A minibinder for an Activator of Hsp90 ATPase 1 family protein

This site on an Activator of Hsp90 ATPase 1 family protein from Alphaproteobacteria mixes aromatic rings, prolines and methionines with charged side chains, spread across loops, strands and helices. An 85-residue helical binder has to cover the nonpolar surface while leaving polar groups either a partner or access to water. All structures and binding changes described here come from computation, not measurement.

Target sequence: MNVPSNYVLSITRTIKAPRPIVWRCWTEPELLKQWFCPKPWSVPEADIDLKAGGRMNIVMAGPDGERVENIGSYLEVTPLERLVFSDAYSEGFMPRPTSFMTGVVELSDDGEDKTRMTWSARHSNEDDVKKHLEMGFEAGWNAAADQLDALAQSLV

Starting binder sequence: MSELEKLKVLLRSYVAEYKISEKLKEKLERAIEKASPKRFTEIQFAAYIFLSQIVSSPTDEERRKTFERLAKYLEKLNEKAEAEQ

Folding the sequences together gives this model.
Amino acid sequence: MNVPSNYVLSITRTIKAPRPIVWRCWTEPELLKQWFCPKPWSVPEADIDLKAGGRMNIVMAGPDGERVENIGSYLEVTPLERLVFSDAYSEGFMPRPTSFMTGVVELSDDGEDKTRMTWSARHSNEDDVKKHLEMGFEAGWNAAADQLDALAQSLV
Amino acid sequence: MSELEKLKVLLRSYVAEYKISEKLKEKLERAIEKASPKRFTEIQFAAYIFLSQIVSSPTDEERRKTFERLAKYLEKLNEKAEAEQ
């Protein structure tokens, strides 16, 4: 298994909806909650303050009441084009003691009524990116992207 | 090696890597061994969620709690797989 030398993993997808719709799916809590976790897991809580330094706190819940909190902050919010968020900070750019990755979402038009989405994870060291690959990054992020694609299409 | 067996190897490597009680280790190892291919997708996503939390845990105590949640979740998946036979 070859680990990317820049410690970046990504998927690129064509989403069958215009960029404004895909942007809503990423930025509106009630939409994000519908696609971000593969079923039967769910997102009962999404606390989003959509600005640099704003909260991106997501609770994932398993079907039997399991709960996992993901605390993070937005680093960049460029409407309809780019989101950057990281678990290295909590609200107000407060550093956290550990971090795993910085997420980057980039959107562009892919013909009429479609969006090219590149969704990346940036890691600070080789061990973290290797572990992310071994955990099933590609399968997991593509499964979420399939749900995103379905939701976005339903909103067209 | 099947995708489930690869996933079991990954899970076992995390159990061996971190300091957890022998009782919790035994519980996890039993749950991993019993994992059913009928629940592969659910096990794969659980591995992703819980192992990423383990890697990013700020303390050994939080890490151990995450391992406990993983064990309970795998046990429930195993019970569901048996009930579906």

It would seem that Tyr14Phe with Val55Pro leaves predicted affinity far lower than the starting design's. Originally, binder Tyr14 in helix 1 and Val55 in helix 3 both touch target Lys131 and Met135, and Val55 also meets target Phe100. The mutant has no reliable pose. Proline may disrupt helix 3, although the changes are not tested separately.

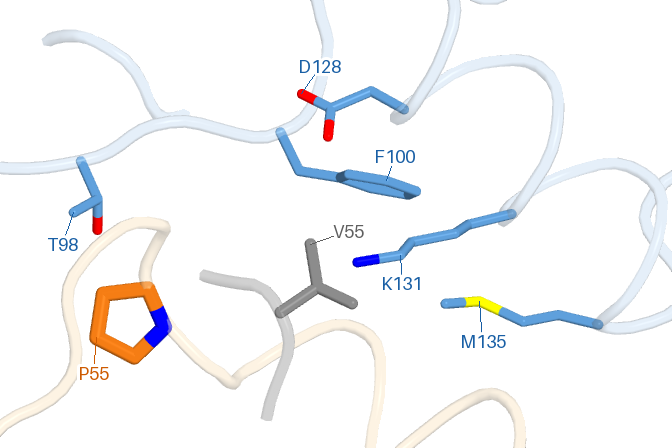
Val55Pro laid onto the earlier pose, with the old side chain gray, the new one orange, and target residues including Phe100, Lys131 and Met135 blue. The close-ups each come from a single predicted structure, whose polar contacts are dashed; the discussion ignores those that don't recur across predictions.

Leu10Phe with Lys76Glu, placed in the running best, shifts predicted binding unfavorably. Binder Leu10 in helix 1 rests on target Glu134, while Lys76 in helix 4 hydrogen-bonds to the backbone of target Asp64. The new contacts are uncertain, but a glutamate near that aspartate could be repelled.

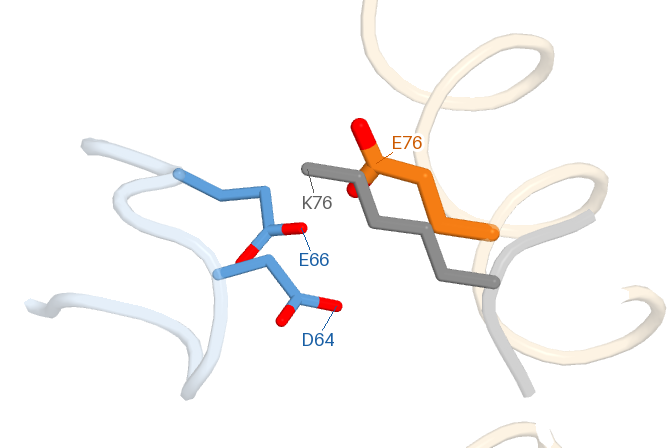
Lys76Glu beside target Asp64 and Glu66.

For Phe45Ala, the predicted outcome is essentially unchanged affinity. The helix 3 ring covers target Cys37, Pro38 and Trp41, whereas alanine only grazes Trp41. Some contacts elsewhere also go, while binder Leu10 gains target Met135. The ring apparently contributes little overall.

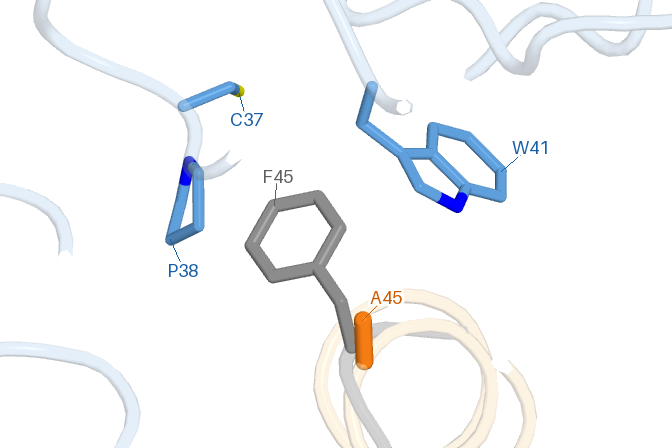
Phe45Ala beside target Cys37, Pro38 and Trp41.

Under Tyr14Arg, the interface is expected to weaken. The mutant cannot be placed with confidence, but exchanging the ring against target Lys131 and Met135 for a positive charge plausibly suits the lysine poorly.

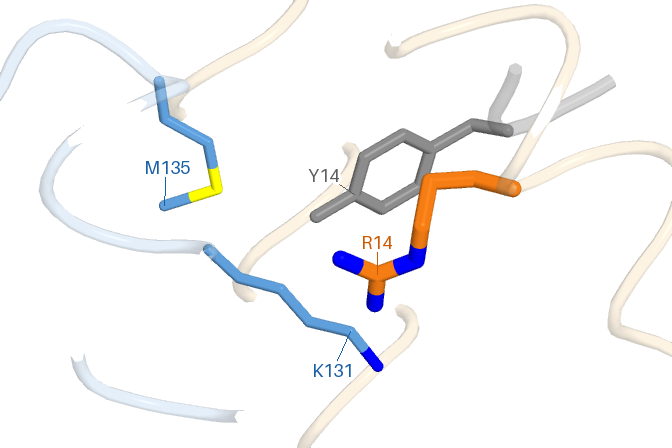
Tyr14Arg beside target Lys131 and Met135.

Phe50Val appears to leave computed affinity lower. The phenylalanine in helix 3 lies against target Trp41. Valine may be too short to reach it, though there is no dependable pose to confirm this.

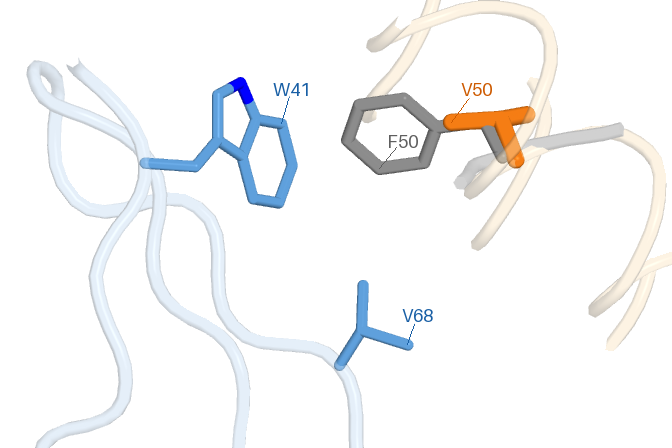
Phe50Val beside target Trp41 and Val68.

Tyr14Phe with Val55Leu shifts predicted binding very favorably, and this mutant replaces the start as the running best. Both new residues touch target Lys131, and Leu55 retains target Phe100. Target Met135 loses them in this model but gains binder Leu10, while binder Ser56 gains hydrogen bonds to target Asp87 and Arg96. Leucine's reach and preference for helices may help, but neither change can claim the gain alone.

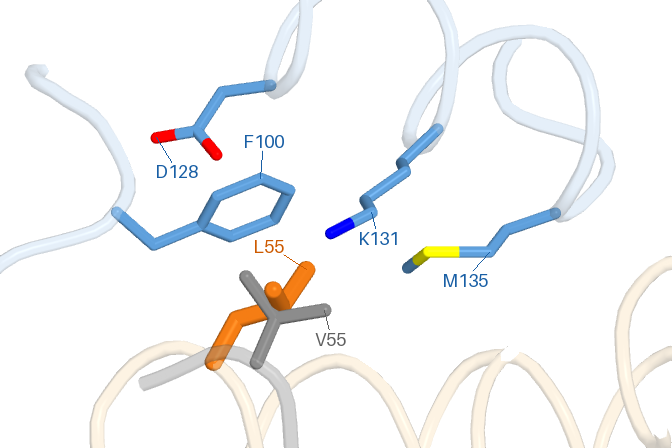
Val55Leu beside target Phe100, Asp128, Lys131 and Met135.

For Leu55Phe, the prediction is a large loss of affinity. Phenylalanine still meets target Phe100 and Lys131 and adds a backbone hydrogen bond to target Thr98, but binder Ser56 loses its bond to target Arg96. The bulkier ring may displace the end of helix 3.

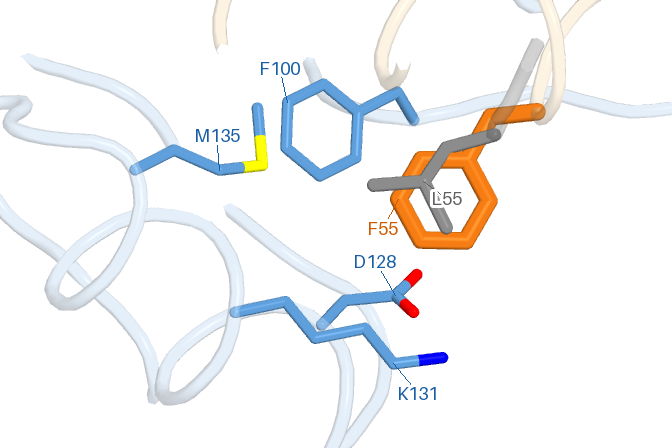
Leu55Phe beside target Phe100, Asp128, Lys131 and Met135.

Under Leu51Tyr, the modelled interface becomes much weaker. This helix 3 position keeps target Met135 and gains a hydrogen bond to target Lys131, and binder Gln44 also gains contacts. However, binder Tyr48 loses its bond to target Trp141, and binder Leu55 leaves Lys131, suggesting that the ring fits at its neighbors' expense.

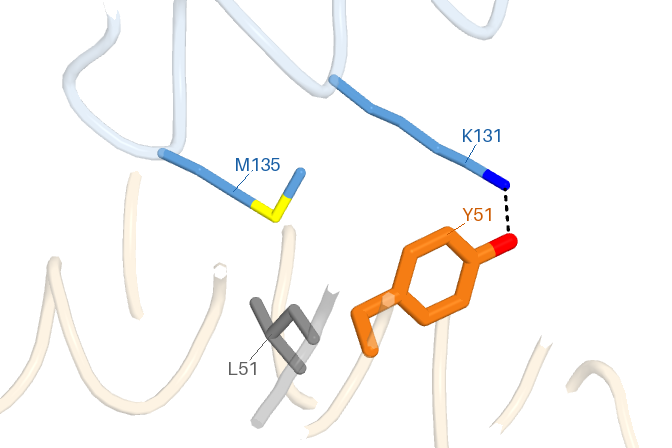
Leu51Tyr beside target Lys131 and Met135.

It would seem that Gln53Tyr with Ser57Lys lowers predicted affinity. In helix 3, Tyr53 keeps target Val68 and adds Glu69. In the following loop, Lys57 touches target Thr98 without serine's backbone hydrogen bond. Binder Ser56 loses its bonds to target Asp87 and Arg96, and binder Pro58 leaves target Pro97, so the pair may unsettle this loop.

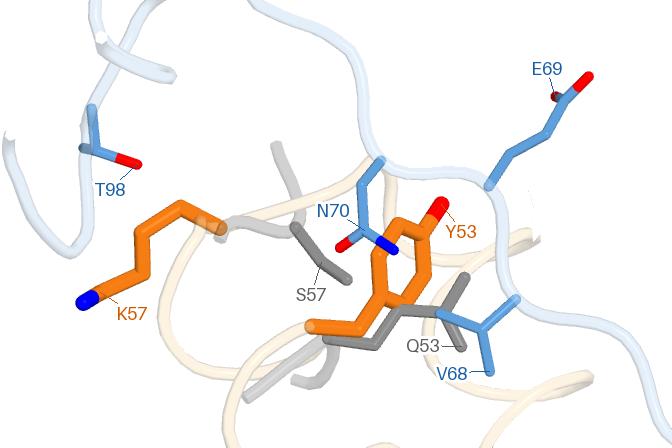
Gln53Tyr and Ser57Lys beside target Val68, Glu69, Asn70 and Thr98.

Phe45Ile, placed in the running best, brings a large favorable shift in predicted binding and is carried forward. In this background phenylalanine touches only target Pro38, whereas isoleucine reaches Trp41 too. Binder Ser56 also gains a backbone hydrogen bond to target Arg96. Since alanine is neutral in the starting design, a compact branched shape seems to offer a fit that neither a ring nor a methyl group provides.

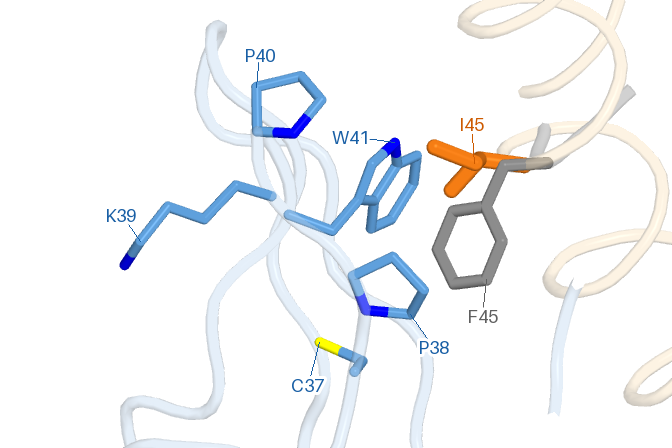
Phe45Ile beside the target loop from Cys37 to Trp41.

For Leu10Tyr, the computed outcome is a loss of affinity. Tyrosine keeps leucine's contacts with target Glu134 and Met135 and adds Lys131, so the contacts do not explain the decline.

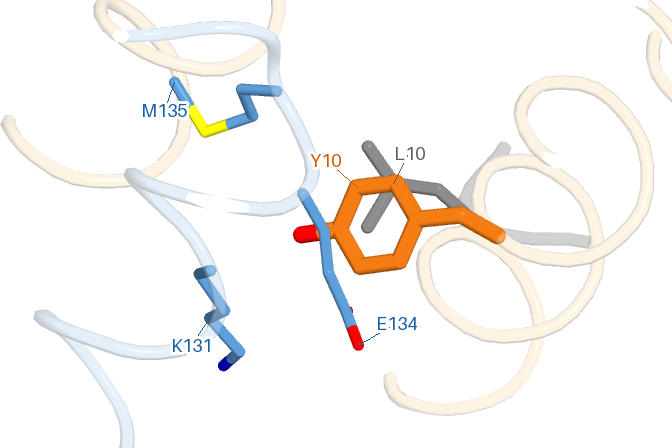
Leu10Tyr beside target Lys131, Glu134 and Met135.

Under Phe50Ser with Leu55Phe, the interface is predicted to become far weaker. Ser50 gives up the ring's packing against target Trp41 and Val68, while Phe55 keeps target Phe100 and Lys131 but loses Met135. Binder Ser56 again loses a bond to target Arg96. Leu55Phe is already costly alone, so serine's share is unclear.

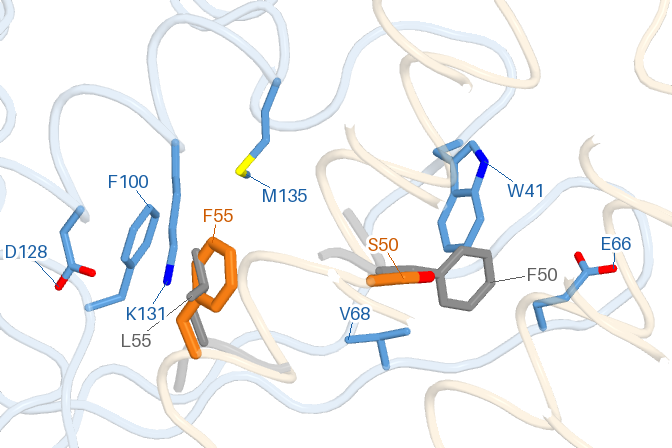
Phe50Ser and Leu55Phe with target residues including Trp41, Val68, Phe100 and Met135.

Tyr48Phe with Tyr73Phe appears to leave modelled affinity lower. Position 48 in helix 3 still packs against target His132 and Met135 but no longer hydrogen-bonds to His132 and Trp141. Position 73 in helix 4 keeps target Trp41 and Glu66 but loses Pro63, and binder Lys76 loses its salt bridge to Glu66. At least one of the hydroxyls seems useful.

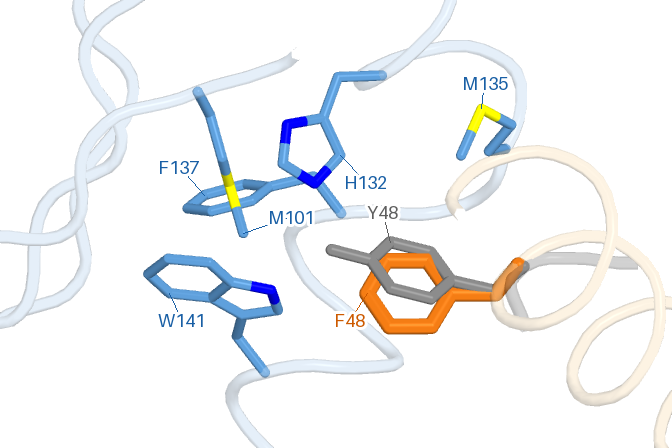
Tyr48Phe with target residues including His132, Met135 and Trp141.

Leu51Ser, placed in the running best, shifts predicted binding very unfavorably. Serine still touches target Met135, but a small polar group probably covers methionine poorly. Binder Tyr48 gains contacts, while binder Ile49 and Ser52 lose target Met60 and Phe100, respectively. With tyrosine also unfavorable, position 51 seems to prefer a medium-sized nonpolar residue.

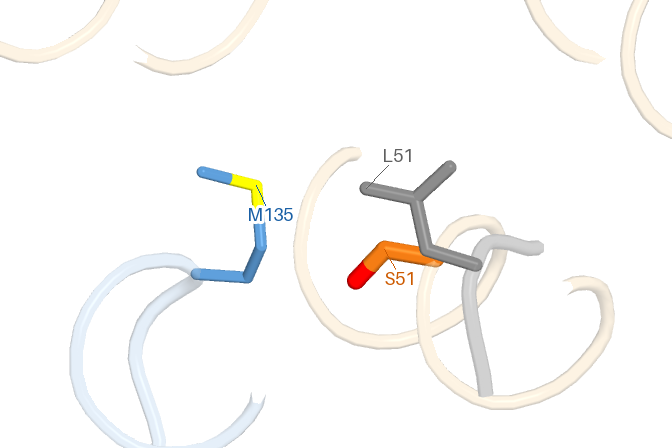
Leu51Ser beside target Met135.

For Leu55Tyr, the predicted outcome is a large loss of affinity. Tyrosine keeps target Phe100 and Lys131 and adds hydrogen bonds to target Asp128 and Thr98, but loses Met135. As with phenylalanine, binder Ser56 loses a bond to target Arg96, suggesting that new polar contacts cannot offset an oversized ring.

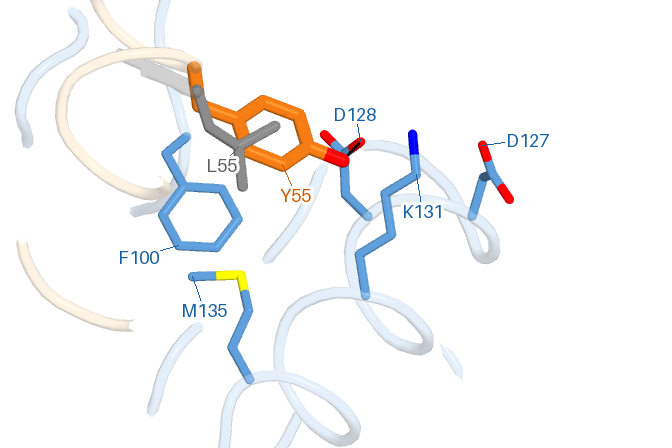
Leu55Tyr with target residues including Phe100, Asp128 and Lys131.

Under Ala46Gly with Gln53Lys, the interface is expected to strengthen, and both helix 3 changes are kept. Position 46 only brushes target Trp41 either way, and Lys53 retains glutamine's contact with target Val68 and hydrogen bond to the Glu69 backbone. Binder Glu42 gains target Pro40, while binder Ser56 and Ser57 lose hydrogen bonds. Lysine may suit the acidic surroundings, but the contacts do not explain the gain, and neither change is isolated.

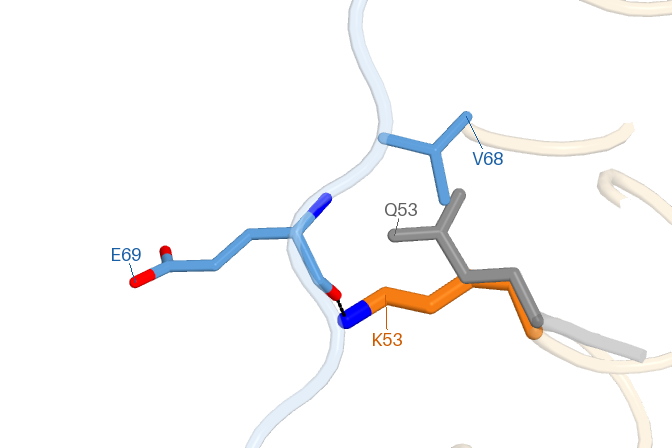
Gln53Lys beside target Val68 and Glu69.

The best design overall carries Tyr14Phe, Phe45Ile, Ala46Gly, Gln53Lys and Val55Leu. It is predicted to bind far better than the start, with a confidently modelled interface.

Final binder sequence: MSELEKLKVLLRSFVAEYKISEKLKEKLERAIEKASPKRFTEIQIGAYIFLSKILSSPTDEERRKTFERLAKYLEKLNEKAEAEQ

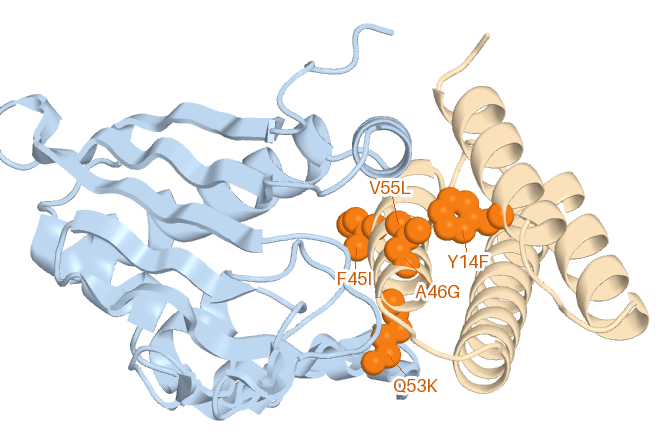
The final complex, with the target pale blue, the binder pale orange and side chains that differ from the start as orange spheres.

The predictions favor an interface carried by binder helix 3, with nonpolar side chains of closely matched size. Ile45, Ile49 and Phe50 gather around target Trp41, Leu51 covers target Met135, and Leu55 meets target Phe100. Binder Tyr48 supplies hydrogen bonds to target His132 and Trp141, and binder Lys53 is favored in company with Gly46. On the binder's flanks, Leu10 lies against target Glu134 and Met135, Phe14 and Glu17 against target Lys131, Tyr73 against target Trp41, and Lys76 and Lys80 beside target Asp64.

In the binder, the predictions argue against aromatic rings at 55, tyrosine or serine at 51, valine at 50, arginine at 14 and tyrosine at 10. Evidence from paired changes also discourages proline at 55, glutamate at 76, Tyr53 with Lys57, and removing the hydroxyls at 48 and 73 together. Added contacts alone are a poor guide here, since predicted binding seems to depend more on side chains that fit without displacing their neighbors.